# Shaping a nanobody against a ferroxidase

The target, a ferroxidase from Cafeteria roenbergensis: MALATAEKRGAPMQFSQRFIASECAAEPVSELNEAEFHGIADDLLEDLEGRLDALDDFLDDAELTNSQGVLTASLGDKGTYVLNKQTPNRQVWWSSPVSGPKRFYWNAEEKKWMGTRDGTELVSLLRRELKQLLGSEFEL

The starting nanobody: QVQLVESGGGLVQAGGSLRLSCAASGFTIKFHINYWYRQAPGKEREWVAAILPVGGQKEYADSVKGRFTISRDNAKNTVYLQMNSLKPEDTAVYYCYVYRGKDYWGQGTQVTVSA

Modelled complex:
């Protein structure tokens, strides 16, 4: 039984046909068209850029850039984060000095970016990792 | 202007190897995630591999893990895909891809694996 097996065209399921969406979630896929993906992904990167601006209060050598769909947060000797849009798959790729590479998709019901393999919410993960790296709570 | 040019495709027998190259110009590859995709006849384009800018971390689709290796040479501004233990199912046009303000694709290079 295919469910949220996303067809590119998004074939609708009738409500009276039974609830199927919860039966197939082996690899979550966002149902965004390309324009929607760019809007939502750019909102994420811009929001994170604004929130991460405060890293200068914690680190003398922090450097933050958000250019052309690539957000880079360098934490000096603590490592570097990179978040980058991957349009064909409607995903944001994450490179972290703590958790390594991950892929996040937009979960429209939760209004959050969720990890494709573990269901981890992106902002919560970043908050947790920054606390680990900085040794104190970072308001994110 | 950003340009990606693939090369190295060809015809090879099953079990053989090929090395694809993607020469990039107009941007510096080391600051971006660089990807390989492929498209078999009658199928949708699918992701194959990625190399991340920091530390050179690498990720692979399950279907190629252990057989394919992505790499890059920053001095030549070139991304590579070493394909070993090739199978007929690997037959496809292979594309390099990057997102940098918009989607950039190479023209593609054909890989054909005969039984």
């Amino acid at each position: 039984m295919a469910l949220a097996t996303a067809e590119k065209r998004g074939a609708p399921m009738q409500f009276s046909q039974r609830f199927i969406a919860s039966e197939c979630a082996a690899e979550p896929v966002s149902e965004l068209n390309e324009a929607e993906f760019h809007g939502i992904a750019d909102d994420l990167l811009e929001d994170l850029e604004g929130r991460l601006d405060a890293l200068d209060d914690f680190l003398d050598d922090a450097e933050l850039t958000n250019s052309q769909g690539v957000l880079t947060a360098s934490l000096g000797d603590k490592g570097t984060y990179v978040l980058n849009k991957q349009t064909p798959n409607r995903q944001v790729w994450w490179s972290s000095p703590v958790s390594g590479p991950k892929r996040f998709y937009w979960n429209a019901e939760e209004k959050k970016w969720m990890g494709t393999r573990d269901g981890t919410e992106l902002v919560s993960l970043l908050r947790r990792e920054l606390k680990q790296l900085l040794g104190s709570e970072f308001e994110l | 202007q950003v340009q990606l040019v693939e090369s190295g495709g060809g015809l090879v027998q099953a079990g053989g190897s090929l090395r694809l190259s993607c020469a990039a110009s107009g941007f510096t590859i080391k600051f971006h995630i660089n990807y390989w995709y492929r498209q078999a006849p009658g199928k949708e384009r699918e992701w194959v591999a990625a190399i991340l800018p920091v530390g050179g971390q690498k990720e692979y689709a399950d279907s190629v893990k252990g057989r394919f290796t992505i790499s890059r040479d920053n001095a030549k501004n070139t991304v590579y895909l070493q394909m070993n233990s090739l199978k007929p199912e690997d037959t496809a046009v292979y594309y390099c891809y990057v997102y940098r303000g918009k989607d950039y694709w190479g023209q593609g290079t054909q890989v054909t694996v005969s039984a």

The site spans the target's strand residues Val70, Val82, Asn84 to Gln86 and Trp93, helical Thr87 to Asn89, and loops bearing Gln68 and Arg117. Numbering is sequential along each chain, with no antibody scheme, and every substitution is in the binder. All structures and binding effects here are computed predictions, not experimental measurements.

## Design 1

Q: Arg100 in CDR3 hydrogen-bonds to and rests against the target's Gln68. With alanine in its place, is predicted binding up, down or flat?

A: Up, and this becomes the current lead. Alanine only grazes Gln68, so the lost contacts do not explain the gain. Perhaps holding a long, flexible arginine still costs more than its bond repays.

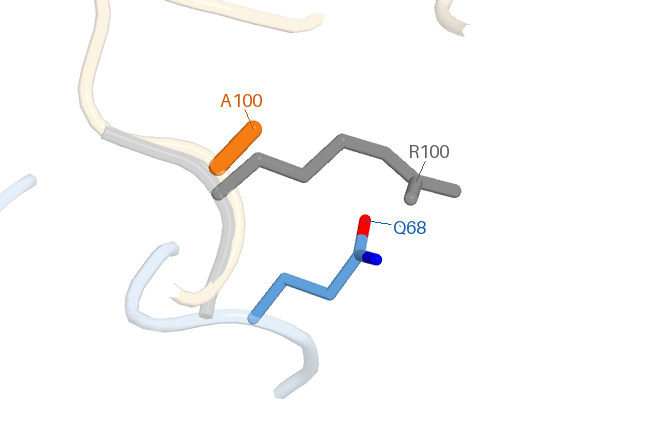
Alanine (orange) in place of Arg100 (gray), beside the target's Gln68 (blue). Here and below, any dashes link polar atoms that lie close in one sampled model; a bond that most other predictions lack is treated as absent in the text.

## Design 2

Q: Tyr97 in CDR3 hydrogen-bonds to the backbone of the target's Thr87 and lies against Pro88. Is threonine in its place expected to enhance or reduce affinity?

A: Expected to reduce it sharply, so the lead stays. No reliable binding arrangement emerges. Threonine has a hydroxyl too, but probably lacks the reach, and it offers Pro88 no ring.

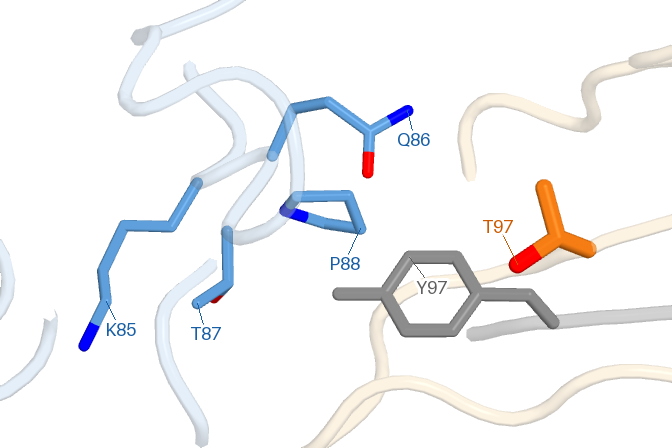
Threonine in place of Tyr97, near the target's Thr87 and Pro88.

## Design 3

Q: Asp103 in CDR3 touches and hydrogen-bonds to the target's Thr87, close to the like charge of Glu34. What verdict would you predict for glutamine in its place?

A: Very unfavourable; modelled binding falls steeply and the lead holds. The binder's placement becomes uncertain. Removing the charge should ease repulsion, but the longer side chain may fit poorly against Thr87.

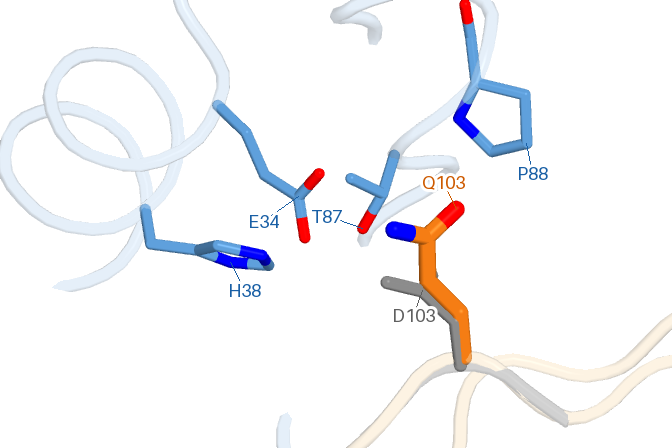
Glutamine in place of Asp103, laid onto the earlier pose near the target's Glu34 and Thr87.

## Design 4

Q: Would arginine in place of Tyr97, with phenylalanine in place of Asp103, strengthen the predicted grip? Both original residues hydrogen-bond to the target's Thr87.

A: No, the predicted grip is far weaker, and the pair is dropped. There is no dependable model of the complex. Phenylalanine cannot supply aspartate's hydrogen bond and arginine is shaped unlike tyrosine, though their effects cannot be separated.

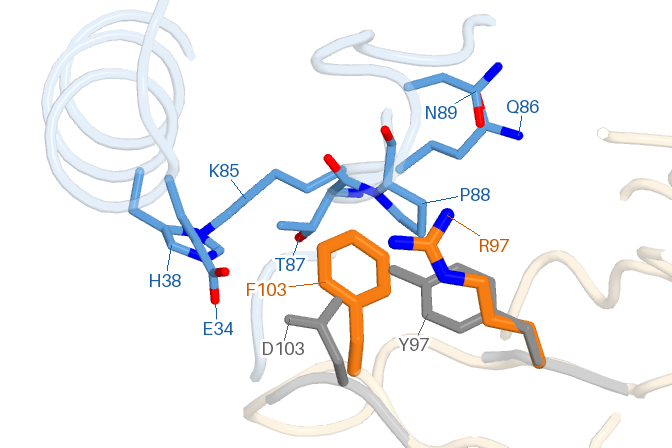
Arginine in place of Tyr97 and phenylalanine in place of Asp103, laid onto the earlier pose near the target's Glu34, Thr87 and Pro88.

## Design 5

Q: Tyr99 in CDR3 nestles against the target's His38, Gln68, Gly69 and Lys85, hydrogen-bonding to Lys85. Is leucine in its place predicted to be enhancing, neutral or detrimental?

A: Strongly detrimental in the prediction, leaving the lead unchanged. The binder finds no convincing position. This pocket likely suits a flat ring with a polar tip, and leucine has neither.

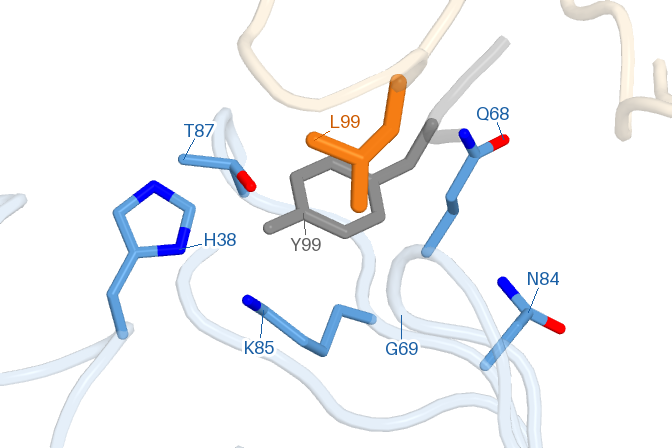
Leucine in place of Tyr99, near the target's His38, Gln68, Gly69 and Lys85.

## Design 6

Q: True or false: glutamate in place of Asp103, which bonds to the target's Thr87 near Glu34, strengthens predicted binding.

A: False; predicted binding gets much weaker, and aspartate stays. The docking is again unreliable. Glutamate keeps the charge and glutamine removes it, yet both are one carbon longer, which suggests that length matters here.

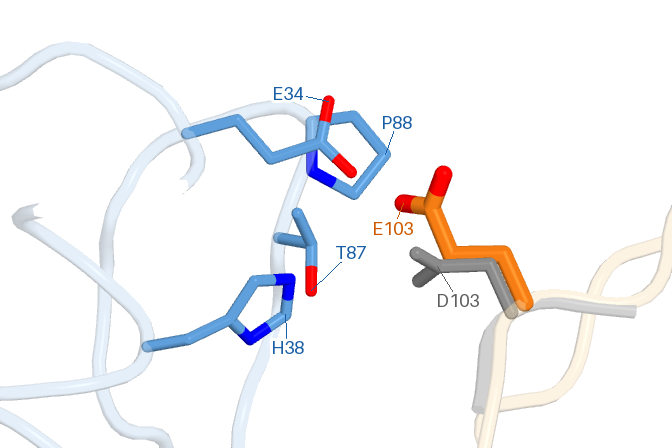
Glutamate in place of Asp103, near the target's Glu34 and Thr87.

## Design 7

Q: Tyr97 contacts the target's Thr87 and Pro88, while Gly101 in CDR3 bonds backbone to backbone with the target's Gln68. With valine in place of Tyr97 and proline in place of Gly101, is computed binding up, down or flat?

A: Far down, so neither is kept. No trustworthy complex results. Valine lacks tyrosine's reach, and proline restricts the backbone and has no amide hydrogen to donate. Shortening residue 97 is already costly alone, so proline's share is unknown.

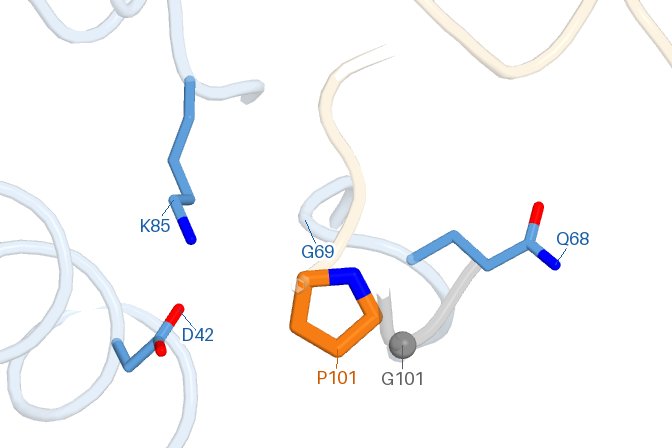
Proline in place of Gly101, near the target's Gln68 and Gly69.

## Design 8

Q: In CDR2, Leu52 lies against the target's Trp93, Ser95 and Pro101, and Gln57 against Gly100 and Pro101. Are glycine in place of Leu52 and aspartate in place of Gln57 together expected to enhance or reduce affinity?

A: Expected to enhance it greatly, and both enter the current lead. Gly52 just brushes Trp93, Asp57 keeps contact with Pro101, and the binder's Trp47 leaves Trp93. These reduced contacts do not explain the gain. Smaller residues may let the loop settle better, but neither substitution can be credited alone.

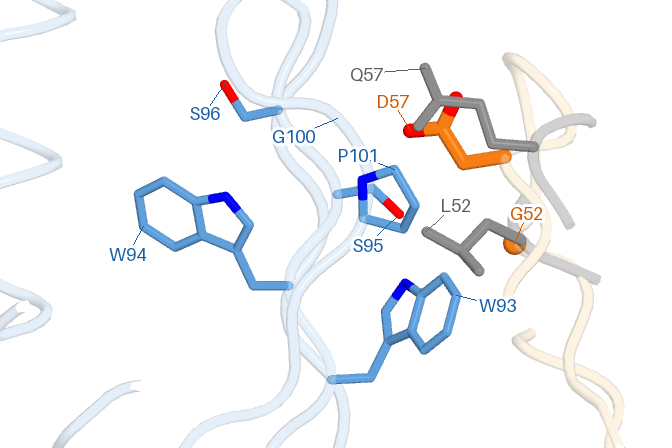
Glycine in place of Leu52 and aspartate in place of Gln57, near the target's Trp93, Ser95 and Pro101.

## Design 9

Q: In CDR1, Phe31 scarcely reaches the target's Val70, and His32 only skims Gln68 and Val70. What verdict would you predict for arginine in place of Phe31 with phenylalanine in place of His32?

A: Favourable; predicted binding goes up and the pair is carried forward. Arg31 hydrogen-bonds to the target's Gln68 and the backbone of Ser67, while Phe32 settles against Gln68 and Val70. A long donor and a nonpolar ring plausibly suit this mixed patch, though their shares are unresolved.

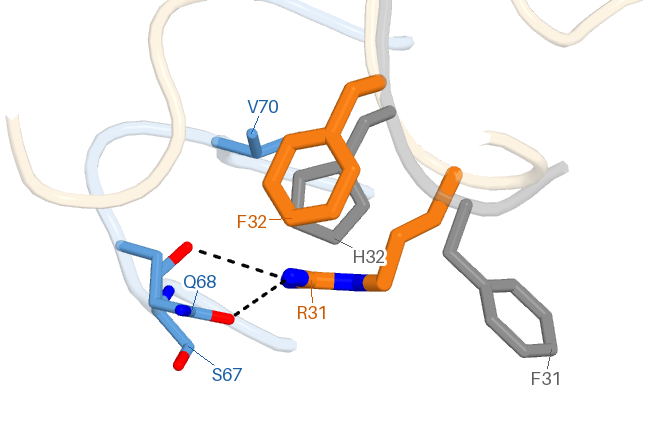
Arginine in place of Phe31 and phenylalanine in place of His32, near the target's Ser67, Gln68 and Val70.

## Design 10

Q: Gly52 makes only glancing contact with the target's Trp93. Would alanine in its place strengthen the modelled grip?

A: No, modelled binding stays roughly where it is, and glycine remains. The methyl group meets Trp93, the binder's Asp57 reaches the target's Gly100, and the binder's Glu59 forms a salt bridge with the target's Arg117. These additions bring no clear benefit; either small residue seems acceptable.

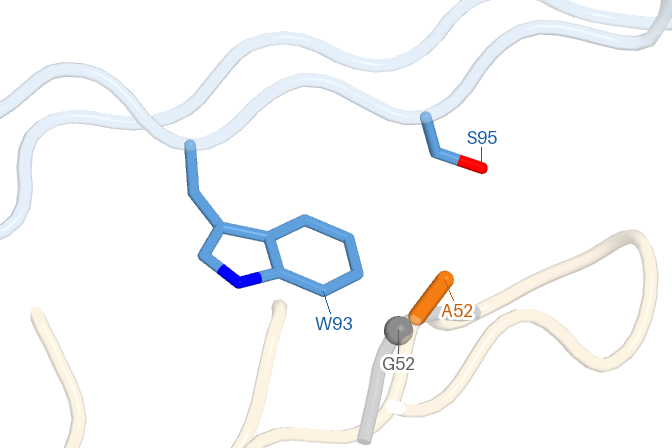
Alanine in place of Gly52, near the target's Trp93 and Ser95.

## Design 11

Q: Val54 in CDR2 rests on the target's Thr80. Would you classify isoleucine in its place as enhancing, neutral or detrimental for predicted affinity?

A: Neutral in the prediction, so valine stays. Isoleucine touches both Thr80 and Val82, and the binder's Glu59 and Tyr60 engage the target's Arg117, but its Tyr99 loses contact with the target's Gln68. Gains and losses may cancel.

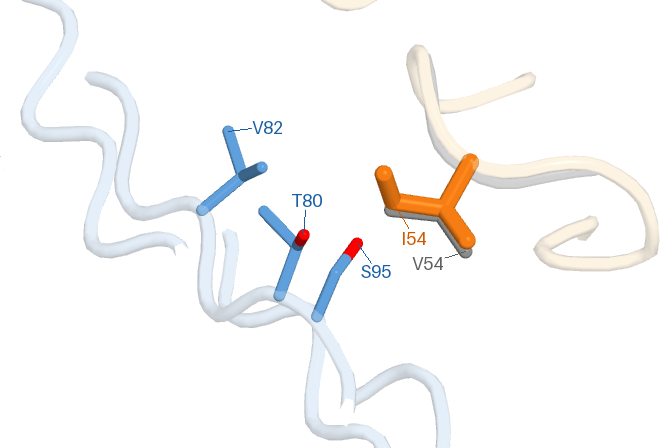
Isoleucine in place of Val54, near the target's Thr80 and Val82.

## Design 12

Q: Tyr97 hydrogen-bonds to the target's Thr87, and Tyr99 to Lys85. True or false: phenylalanine in place of Tyr97, with tryptophan in place of Tyr99, strengthens predicted binding.

A: False; predicted binding gets far weaker and the lead stands. The binder cannot be placed with any assurance. Both hydroxyls are gone and tryptophan may crowd its pocket, so aromatic rings alone seem insufficient, though either substitution could be responsible.

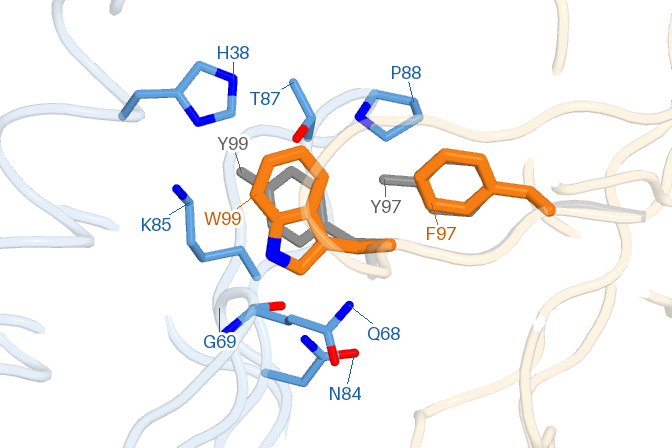
Phenylalanine in place of Tyr97 and tryptophan in place of Tyr99, laid onto the earlier pose near the target's His38, Lys85, Thr87 and Pro88.

## Design 13

Q: Tyr35 in CDR1 leans on the target's Gln86, and Ala50 in CDR2 on Trp93. With phenylalanine in place of Tyr35 and lysine in place of Ala50, is predicted binding up, down or flat?

A: Steeply down, and both are discarded. The modelled complex is too uncertain to read. A long, charged lysine may not fit against Trp93, but the missing tyrosine hydroxyl could also matter.

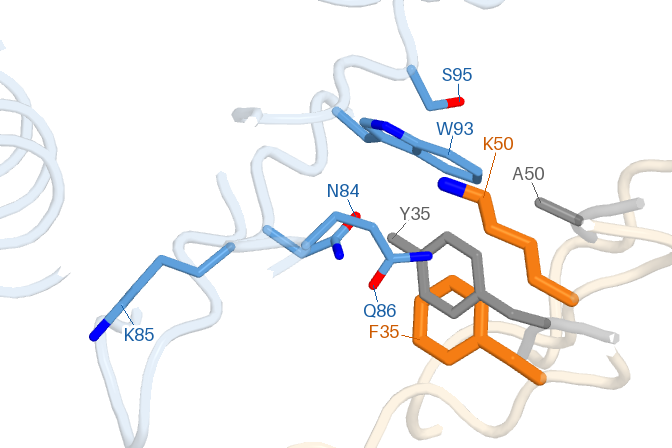
Phenylalanine in place of Tyr35 and lysine in place of Ala50, near the target's Gln86 and Trp93.

## Design 14

Q: Ile33 in CDR1 sits against the target's Asn84 and Trp93. Is valine in its place expected to enhance or reduce affinity?

A: Expected to enhance it, giving a new lead. Valine keeps those contacts, and the backbones of the binder's Val33 and Tyr99 now hydrogen-bond to Asn84. The binder's Val54 also reaches the target's Val82. One carbon fewer probably allows a closer approach.

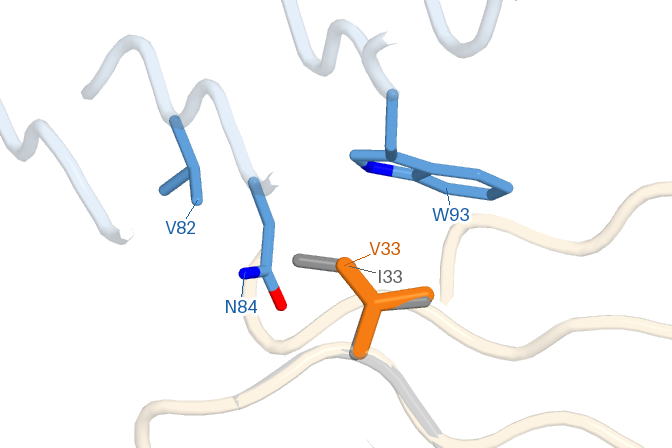
Valine in place of Ile33, near the target's Val82, Asn84 and Trp93.

## Design 15

Q: Val33 touches the target's Trp93 and bonds to Asn84 through its backbone, while Ala100 lightly brushes the target's Gln68. What verdict would you predict for isoleucine in place of Val33 with glycine in place of Ala100?

A: Unfavourable; computed binding goes down, so the lead is retained. Isoleucine still touches Asn84 and Trp93 but loses the backbone bond, and Gly100 hardly meets Gln68. The binder's Val54 and Tyr99 lose contact with the target's Val82 and Gln68, respectively. This fits a preference for valine at 33, although glycine may contribute.

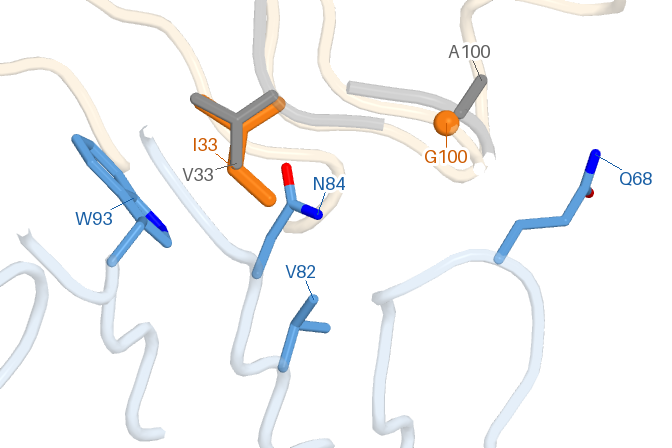
Isoleucine in place of Val33 and glycine in place of Ala100, near the target's Gln68, Asn84 and Trp93.

## What this target wants

Design 14 is the best overall, carrying Arg31, Phe32, Val33, Gly52, Asp57 and Ala100. It is predicted to bind far better than the start, with a confidently modelled interface.

Its sequence: QVQLVESGGGLVQAGGSLRLSCAASGFTIKRFVNYWYRQAPGKEREWVAAIGPVGGDKEYADSVKGRFTISRDNAKNTVYLQMNSLKPEDTAVYYCYVYAGKDYWGQGTQVTVSA

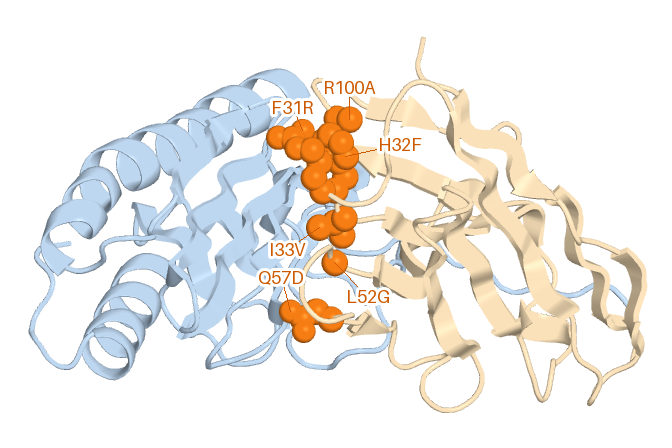
The final complex, with the target pale blue, the binder pale orange and side chains that differ from the start as orange spheres.

The predictions favor preserving the binder's CDR3 anchors: Tyr97 against the target's Thr87 and Pro88, Tyr99 in the pocket by His38 and Lys85, and short Asp103 at Thr87, despite nearby Glu34. The binder's Gly101 adds a backbone bond to the target's Gln68, and its framework Tyr37 bonds to Gln86 and Asn89, though Tyr37 is never varied.

Around these, the predictions favor compact binder residues: valine at 33, alanine at 100, and glycine or alanine at 52 alongside Asp57, which hydrogen-bonds to the target's Ser95 in the final model. They also favor pairing Arg31 with Phe32 at the target's Gln68 and Val70.

They argue against replacing either CDR3 anchor tyrosine, lengthening Asp103, or combining Lys50 with Phe35. Extra contacts alone, as at 52 and 54, need not improve predicted binding.